Substitutions in a minibinder against a Pristionchus glutathione transferase

The target is a glutathione transferase from Pristionchus: MSLYKLTYFDMRGRAEVARQILHLAGVPFEDVRLSEEKWAGLKNKTPYGQLPILEFRGKVLAQSNAINRYLANEFGFVGKSAFDKAYIDSLADQFKDYLNKVEPALWVLLEYEKGDSAKVVKEIAIPERDKLFPILEKIAKAKSKNGGYFVGDSLTWVDLLIADTLTTLLGCMPGHLDGFPTVLNTVNNINAIPELKKWIKKRADSTY

The starting minibinder has 74 residues: GTRHPGETDEELHERLARYLRDAVRRWRNGGARGQRAAKRQLEILQVHYSPEDFAAVFAKDPDLRRRFLAILAA

Backbone model:
């Protein structure tokens, strides 16, 4: 009877990892997808004027990575040790910093904003990739022998975050990640997990 | 784009050719938004791969070159 209710826009965006966690856990949930018009009427009633929000048993949680961490703790996607839990947070924070810097380029490439696609790739996407992805490649190489996850030896929510982000990057920037083959292979293996593959096949198409 | 460790020129050029064929397919099968995306993807490939890489691919597949140029001109 108590049902998780996840509210976001009609896209993967910042809600997708939470959806994947709930699906992988076998937990039914209400997947609410708002138009911009309906969001305008709801915005002032949310904790921070932002989506996504998660509702459960009369409580409301905002901020996408807080939602992801909360659900991952509930359903066992946080690794095994306290240090692994902290390392997941560290990597997720670094990845969020990267995404915040790259988002202006993604807005142009996905036609949310006008701009010069080649320019934003050259001046934003490539330099920001080169700051983070050599580090991710080293991590992926070190972990390839131990199950092939970014943290520990089992799937965690930061694996889902990285894998979903790469879906967007690969979709809009062919060739962009070719220099990082171990990261690419790790993400392909994550997305090939049977229950996740099932979700990816049935979900609505989304560029972001 | 960046070469994989140990990758031969032929392997790199085959990868570029796959990206180009994917964009041509997207152009052919897409509506207006899909066609804009295909054109943009060809432009982005020009940022990541050298003119020499394109020349090598097109020497082996002149039809792909013709389709590439037609899409960019559209």
């Amino acid at each position: 009877m108590s049902l998780y209710k996840l509210t976001y826009f009609d896209m993967r965006g910042r809600a997708e990892v939470a959806r994947q966690i709930l699906h992988l856990a076998g937990v039914p949930f209400e997947d609410v997808r708002l138009s911009e018009e309906k969001w305008a009427g709801l915005k002032n009633k949310t904790p921070y004027g932002q989506l996504p929000i998660l509702e459960f048993r009369g409580k409301v949680l905002a901020q996408s990575n807080a939602i992801n961490r909360y659900l991952a703790n509930e359903f066992g996607f946080v690794g095994k040790s306290a240090f692994d839990k902290a390392y997941i947070d560290s990597l997720a924070d670094q990845f969020k910093d990267y995404l915040n810097k790259v988002e202006p380029a993604l807005w142009v490439l996905l036609e949310y904003e006008k701009g010069d696609s080649a320019k934003v790739v050259k001046e934003i996407a490539i330099p920001e990739r080169d700051k983070l992805f050599p580090i991710l490649e080293k991590i992926a190489k070190a972990k390839s022998k131990n199950g092939g996850y970014f943290v520990g030896d089992s799937l965690t929510w930061v694996d889902l975050l990285i894998a979903d982000t790469l879906t967007t990057l690969l979709g809009c920037m062919p060739g962009h990640l070719d220099g990082f083959p171990t990261v690419l292979n790790t993400v392909n293996n994550i997305n090939a997990i049977p229950e996740l593959k099932k979700w990816i096949k049935k979900r609505a198409d989304s560029t972001y | 784009g960046t070469r994989h460790p140990g990758e031969t020129d032929e392997e790199l050029h085959e990868r570029l050719a796959r990206y180009l064929r994917d964009a041509v397919r997207r152009w052919r099968n897409g509506g207006a938004r899909g066609q804009r995306a295909a054109k943009r993807q060809l432009e982005i490939l020009q940022v990541h791969y050298s003119p020499e890489d394109f020349a090598a691919v097109f020497a082996k597949d002149p039809d792909l070159r013709r389709r590439f140029l037609a899409i960019l001109a559209a």

Nothing here is measured in a laboratory; every structure and every effect is a computed prediction.

The first candidate makes Val47Trp and His48Phe in the binder's second helix. Val47 rests on target Ala118, while His48 lies against target Ile126, Gly175 and His176 and hydrogen-bonds to the last. The pair is predicted to be strongly affinity-reducing. No reliable complex emerges; phenylalanine cannot keep the hydrogen bond, and tryptophan may be too bulky. The starting sequence remains the working design.

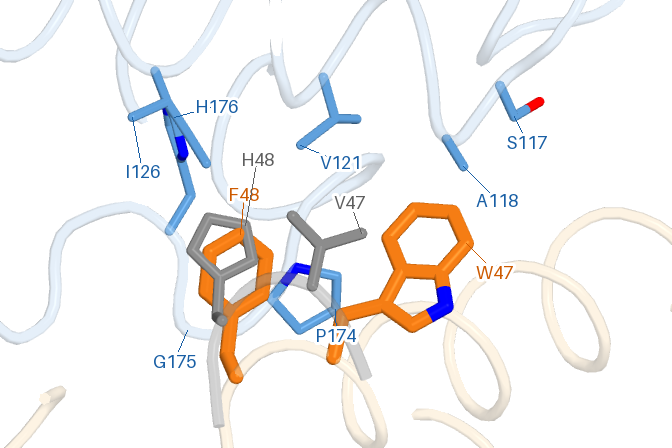
Val47Trp and His48Phe, with old side chains gray, new ones orange, and target residues, including Ala118 and His176, blue. Throughout, dashed lines are the polar contacts of just the one model drawn; a bond that most other predictions lack is treated as absent in the text.

Ile44Tyr and Leu45Val alter the same helix, where Ile44 touches target Val121 and Met173, and Leu45 touches target Pro174. Carrying both, the binder is expected to bind far more weakly. Its placement becomes uncertain, perhaps because this hydrophobic patch fits poorly with one side chain enlarged and its neighbor shortened.

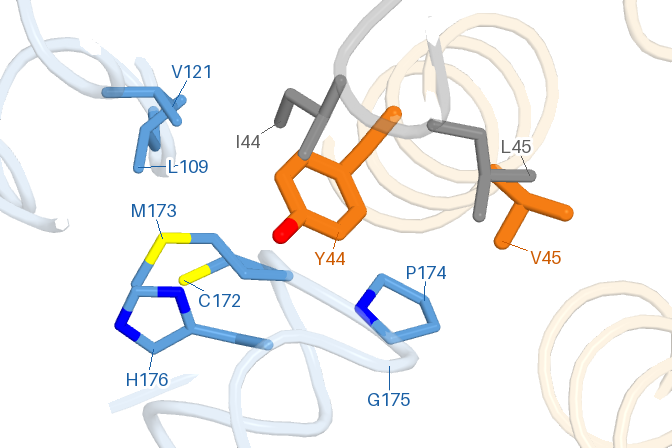
Ile44Tyr and Leu45Val near target Val121, Met173 and Pro174.

Next come Arg40Tyr and Gln41Val. Arg40 forms a salt bridge with target Glu111 and hydrogen-bonds to the target backbone at Leu109, as Gln41 does at Gly171. Modelled binding moves sharply downward. No dependable arrangement is found, plausibly because neither replacement can reproduce those polar links.

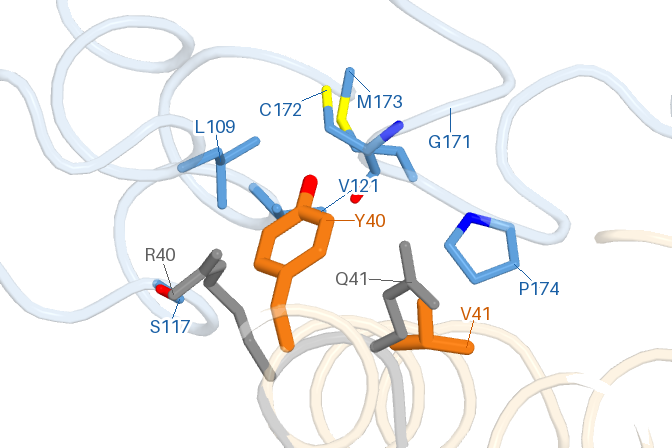
Arg40Tyr and Gln41Val, overlaid on the earlier pose, near target Leu109 and Gly171.

Arg15Val, in the first helix, replaces a salt-bridge partner of target Asp178, while His48Asn replaces the ring bonded to target His176. Predicted affinity is greatly reduced. The binder cannot be placed with confidence, and the shorter side chains may fail to reach either partner.

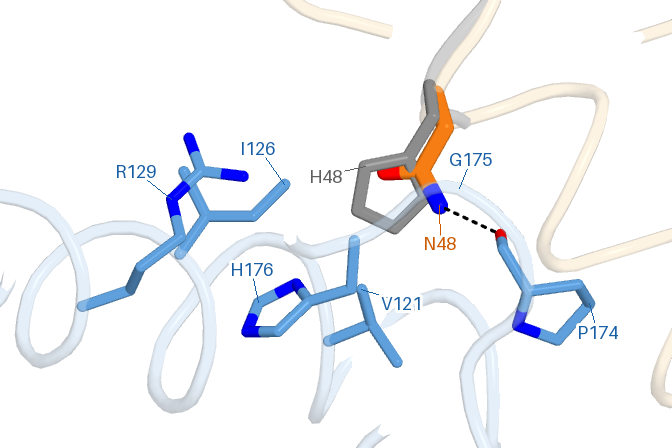
His48Asn near target Ile126, Gly175 and His176.

Another candidate combines Arg40Tyr and His48Ser, changing the residues that engage target Glu111 and His176. Its computed binding trails far behind that of the working design. There is no trustworthy structure to inspect, but losing a charge pair along with the ring's packing is a likely cause.

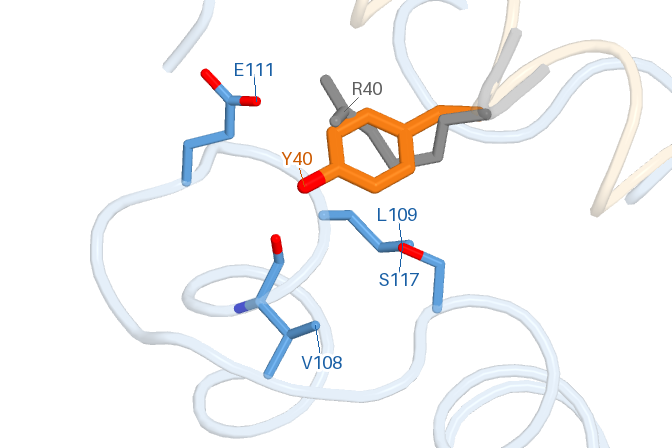
Arg40Tyr, overlaid on the earlier pose, near target Leu109 and Glu111.

Ile44Trp and Leu45Tyr put aromatic rings where aliphatic side chains meet target Val121, Met173 and Pro174. The prediction reads as a large loss in affinity. The complex is again unresolved, suggesting that this patch has too little room for two large rings.

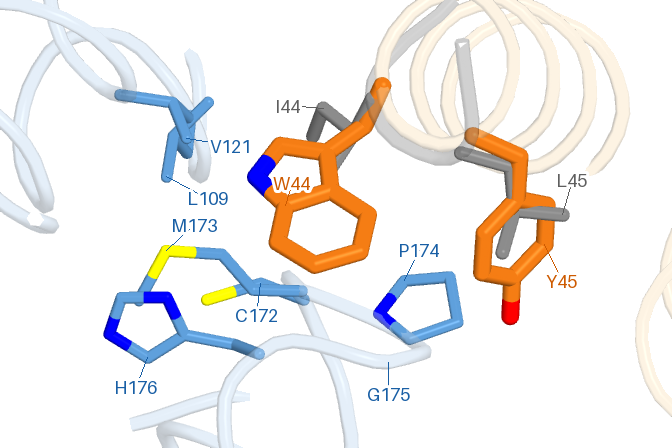
Ile44Trp and Leu45Tyr, overlaid on the earlier pose, near target Val121, Met173 and Pro174.

Pro5Trp changes a loop residue resting on target Pro181, and His48Gln changes the partner of target His176. The pair is classed as affinity-reducing in the prediction. Trp5 finds no lasting contact, Gln48 only grazes target residues 173 to 176, and Leu45 leaves target Pro174, although Ile44 gains target Leu109. Looser packing probably accounts for the decline.

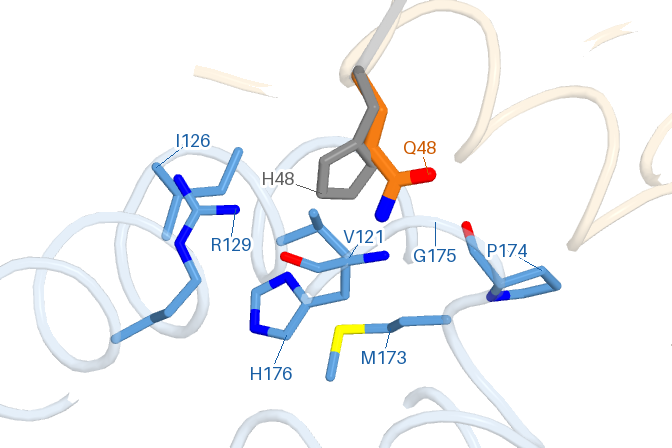
His48Gln near target Met173, Pro174, Gly175 and His176.

Ile44Val trims the side chain on target Val121 and Met173, while His48Tyr enlarges the ring beside target His176. With these substitutions, the binder is predicted to be stronger than the working design. Val44 keeps both contacts. Tyr48 retains histidine's contacts, including the hydrogen bond, and adds target Val121 and Pro174. A broader ring with a polar tip seems to suit this site, though neither substitution is tested alone. Both are carried forward.

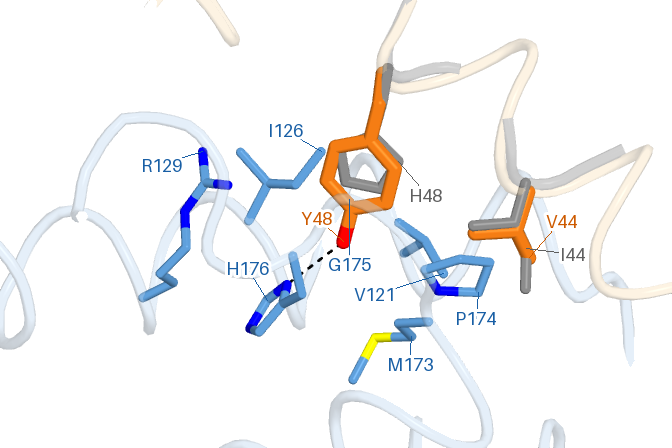
Ile44Val and His48Tyr near target Val121, Met173, Pro174 and His176.

Val44Ile and Tyr48Lys revisit these positions, which share target Val121. Relative to the working design, modelled binding moves downward. Ile44 touches the same residues as valine. Lys48 still bonds to target His176, but keeps only target Gly175 as a packing partner and approaches target Arg129. Lost packing and repulsion between positive charges are the likely costs, so the hydrogen bond alone appears insufficient.

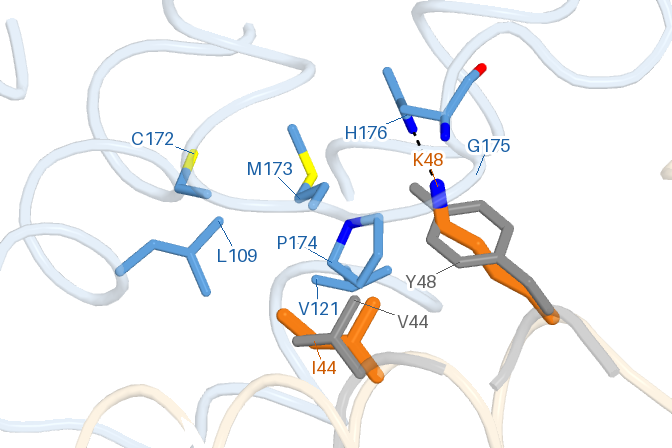
Val44Ile and Tyr48Lys near target Val121, Gly175 and His176.

Arg15Val, Val44Arg, Leu45Phe and Tyr48Gly together alter the salt bridge to target Asp178 and the packing around target Val121, Met173 and Pro174. Expected affinity is much reduced. No credible complex results. A charge facing hydrophobic residues and the removal of the tyrosine ring could each contribute.

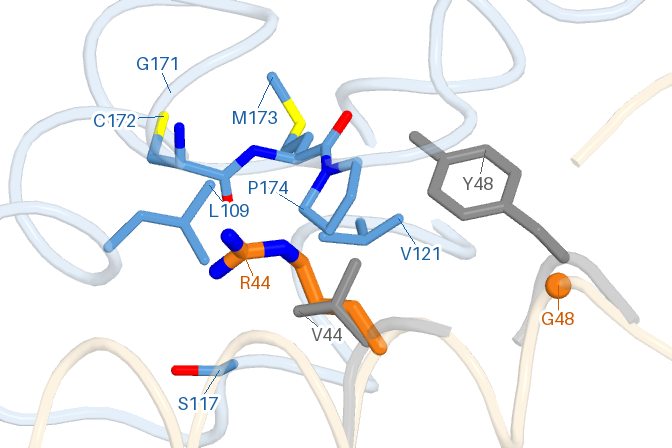
Val44Arg and Tyr48Gly, overlaid on the earlier pose, near target Val121, Met173 and Pro174.

Arg15Gln and Tyr48Gly remove the charge paired with target Asp178 and the ring spanning target Val121 and His176. Predicted binding falls far short of the working design's. Gln15 merely brushes its former partner and Gly48 makes no persistent contact, which suggests that at least one of the old side chains is a major anchor.

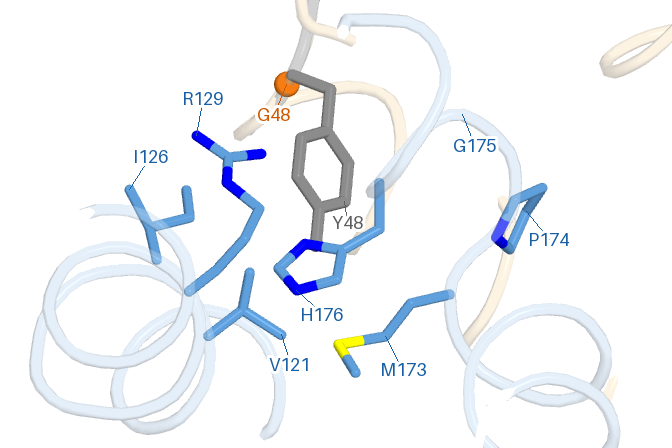
Tyr48Gly near target Val121, Ile126 and His176.

His4Arg and Tyr49Asn both fall in binder loops. In the working design, His4 touches target Asp178 and Pro181 and bonds to the backbone of target Gly179, while Tyr49 hydrogen-bonds to target Asp178. The computed verdict is a loss in affinity. Arg4 shifts its backbone bond to that aspartate and adds a salt bridge, but Asn49 loses touch with the target. The new charge pair apparently cannot repay what is given up.

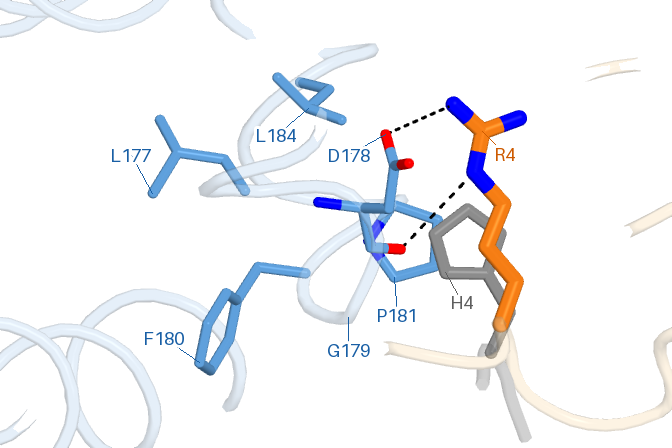
His4Arg near target Asp178, Gly179 and Pro181.

In the second helix, Arg36Gln replaces a salt-bridge partner of target Glu111, and Gln41Ser shortens the residue bonded to the backbone of target Gly171. The prediction classifies this candidate as affinity-reducing. Gln36 still touches target Glu111 and Ser41 touches target Pro174, but both polar links are gone. Charge, reach or both probably matter here.

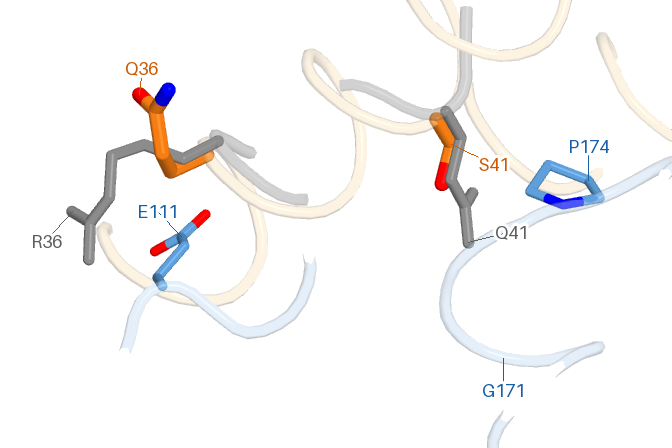
Arg36Gln and Gln41Ser near target Glu111, Gly171 and Pro174.

His4Asn changes the loop residue bonded to target Gly179, and Tyr19His changes a first-helix residue lying on target Pro174, Gly175 and Asp178. Carrying both, the binder is expected to bind more tightly. Asn4 keeps the backbone bond, and His19 preserves tyrosine's contacts, including a hydrogen bond to the aspartate. Binder Thr2 gains a backbone-to-backbone bond with target Gly179, so the smaller residues may let the loop settle better. Both join the working design.

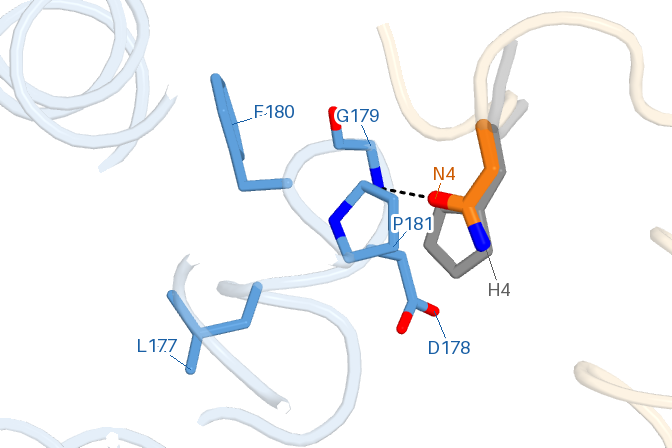
His4Asn near target Asp178, Gly179 and Pro181.

The next candidate carries Thr2Ile, Arg15Leu, Arg36Glu and Arg40Ala. Thr2 and Arg15 contact target Asp178, while Arg36 and Arg40 pair with target Glu111. Modelled binding drops steeply. Three salt bridges disappear, Glu36 faces a like charge, and Ala40 no longer holds the target. Ile2 moves to target Ile126 as its loop releases target Pro181. Lost charge complementarity is probably much of the explanation.

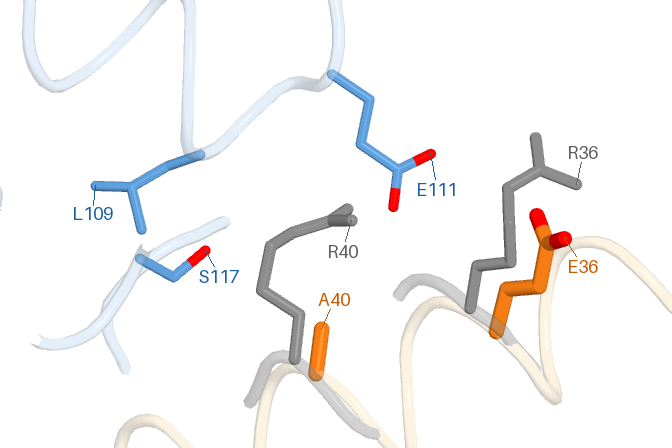
Arg36Glu and Arg40Ala near target Leu109, Glu111 and Ser117.

Arg25Glu, Arg26Ala and Arg28Lys in the first helix, with Arg67Gln in the fourth, replace residues that have no stable contact with the target. Predicted affinity is improved. The replacements also stay out of the interface, and His19 loses its packing against target Pro174, so the contacts do not explain the gain. The binder's reduced positive charge might play a part. All four are carried forward.

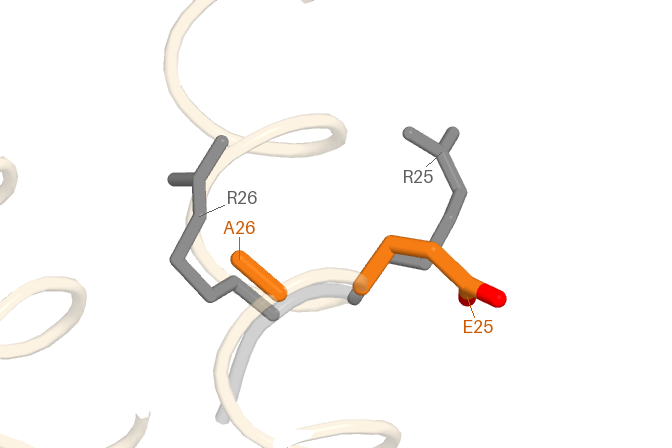
Arg25Glu and Arg26Ala, with no target residue close enough to draw.

Pro5Trp and Arg15Trp replace the residues that meet target Pro181 and Asp178, respectively. Computed binding trails that of the working design. Trp5 reaches target Pro134 and Phe180, and Trp15 lies on target Asp178 and Gly179, but the salt bridge is lost, as are the bonds from Thr2 and Asn4 to the target backbone. The added bulk seems to displace the loop, and neither substitution is kept.

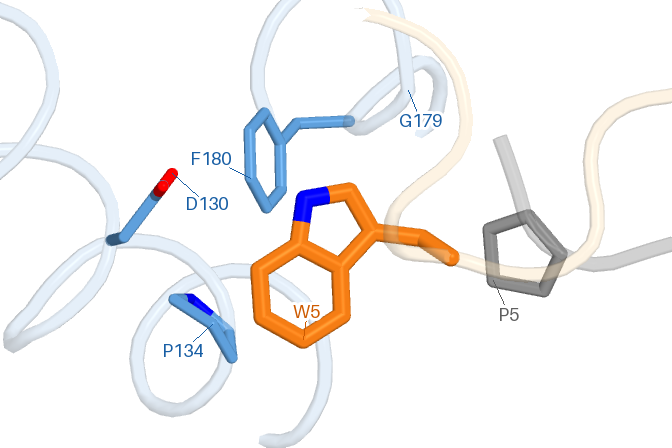
Pro5Trp, with the old binder overlaid on the new pose, near target Pro134 and Phe180.

The best design overall carries His4Asn, Tyr19His, Arg25Glu, Arg26Ala, Arg28Lys, Ile44Val, His48Tyr and Arg67Gln. Its interface is modelled with confidence, and it is predicted to bind far better than the starting design.

Its sequence is: GTRNPGETDEELHERLARHLRDAVEAWKNGGARGQRAAKRQLEVLQVYYSPEDFAAVFAKDPDLRRQFLAILAA

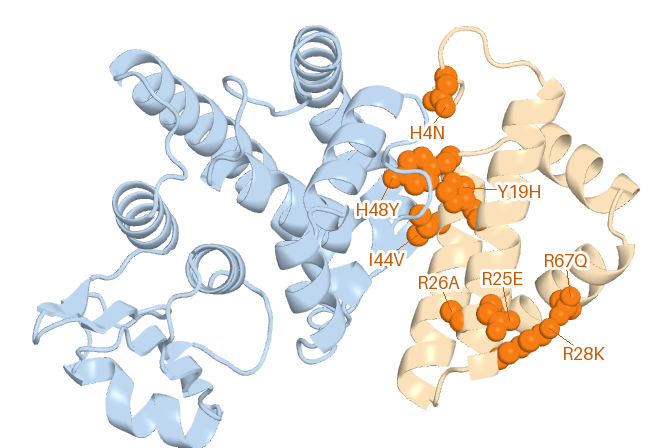
The final complex, with the target pale blue, the binder pale orange, and side chains that differ from the start as orange spheres.

Against this target, the predictions favor a helix that covers target Val121 and residues 173 to 176 with modest aliphatic side chains at binder positions 44, 45 and 47, and a hydrogen-bonding ring, preferably tyrosine, at 48. Around this patch they favor arginines at 36 and 40 for target Glu111, and glutamine at 41 to reach the target backbone. Target Asp178 is best served by binder Arg15, His19 and Tyr49, and target Gly179 and Pro181 by a compact loop bearing Thr2, Asn4 and Pro5. Fewer arginines away from the interface may also help.

Because the substitutions come in groups, these preferences remain inferences. The predictions argue against large rings at binder positions 5, 44, 45 and 47, against small or positively charged residues at 48, and against giving up the salt bridges to target Glu111 and Asp178.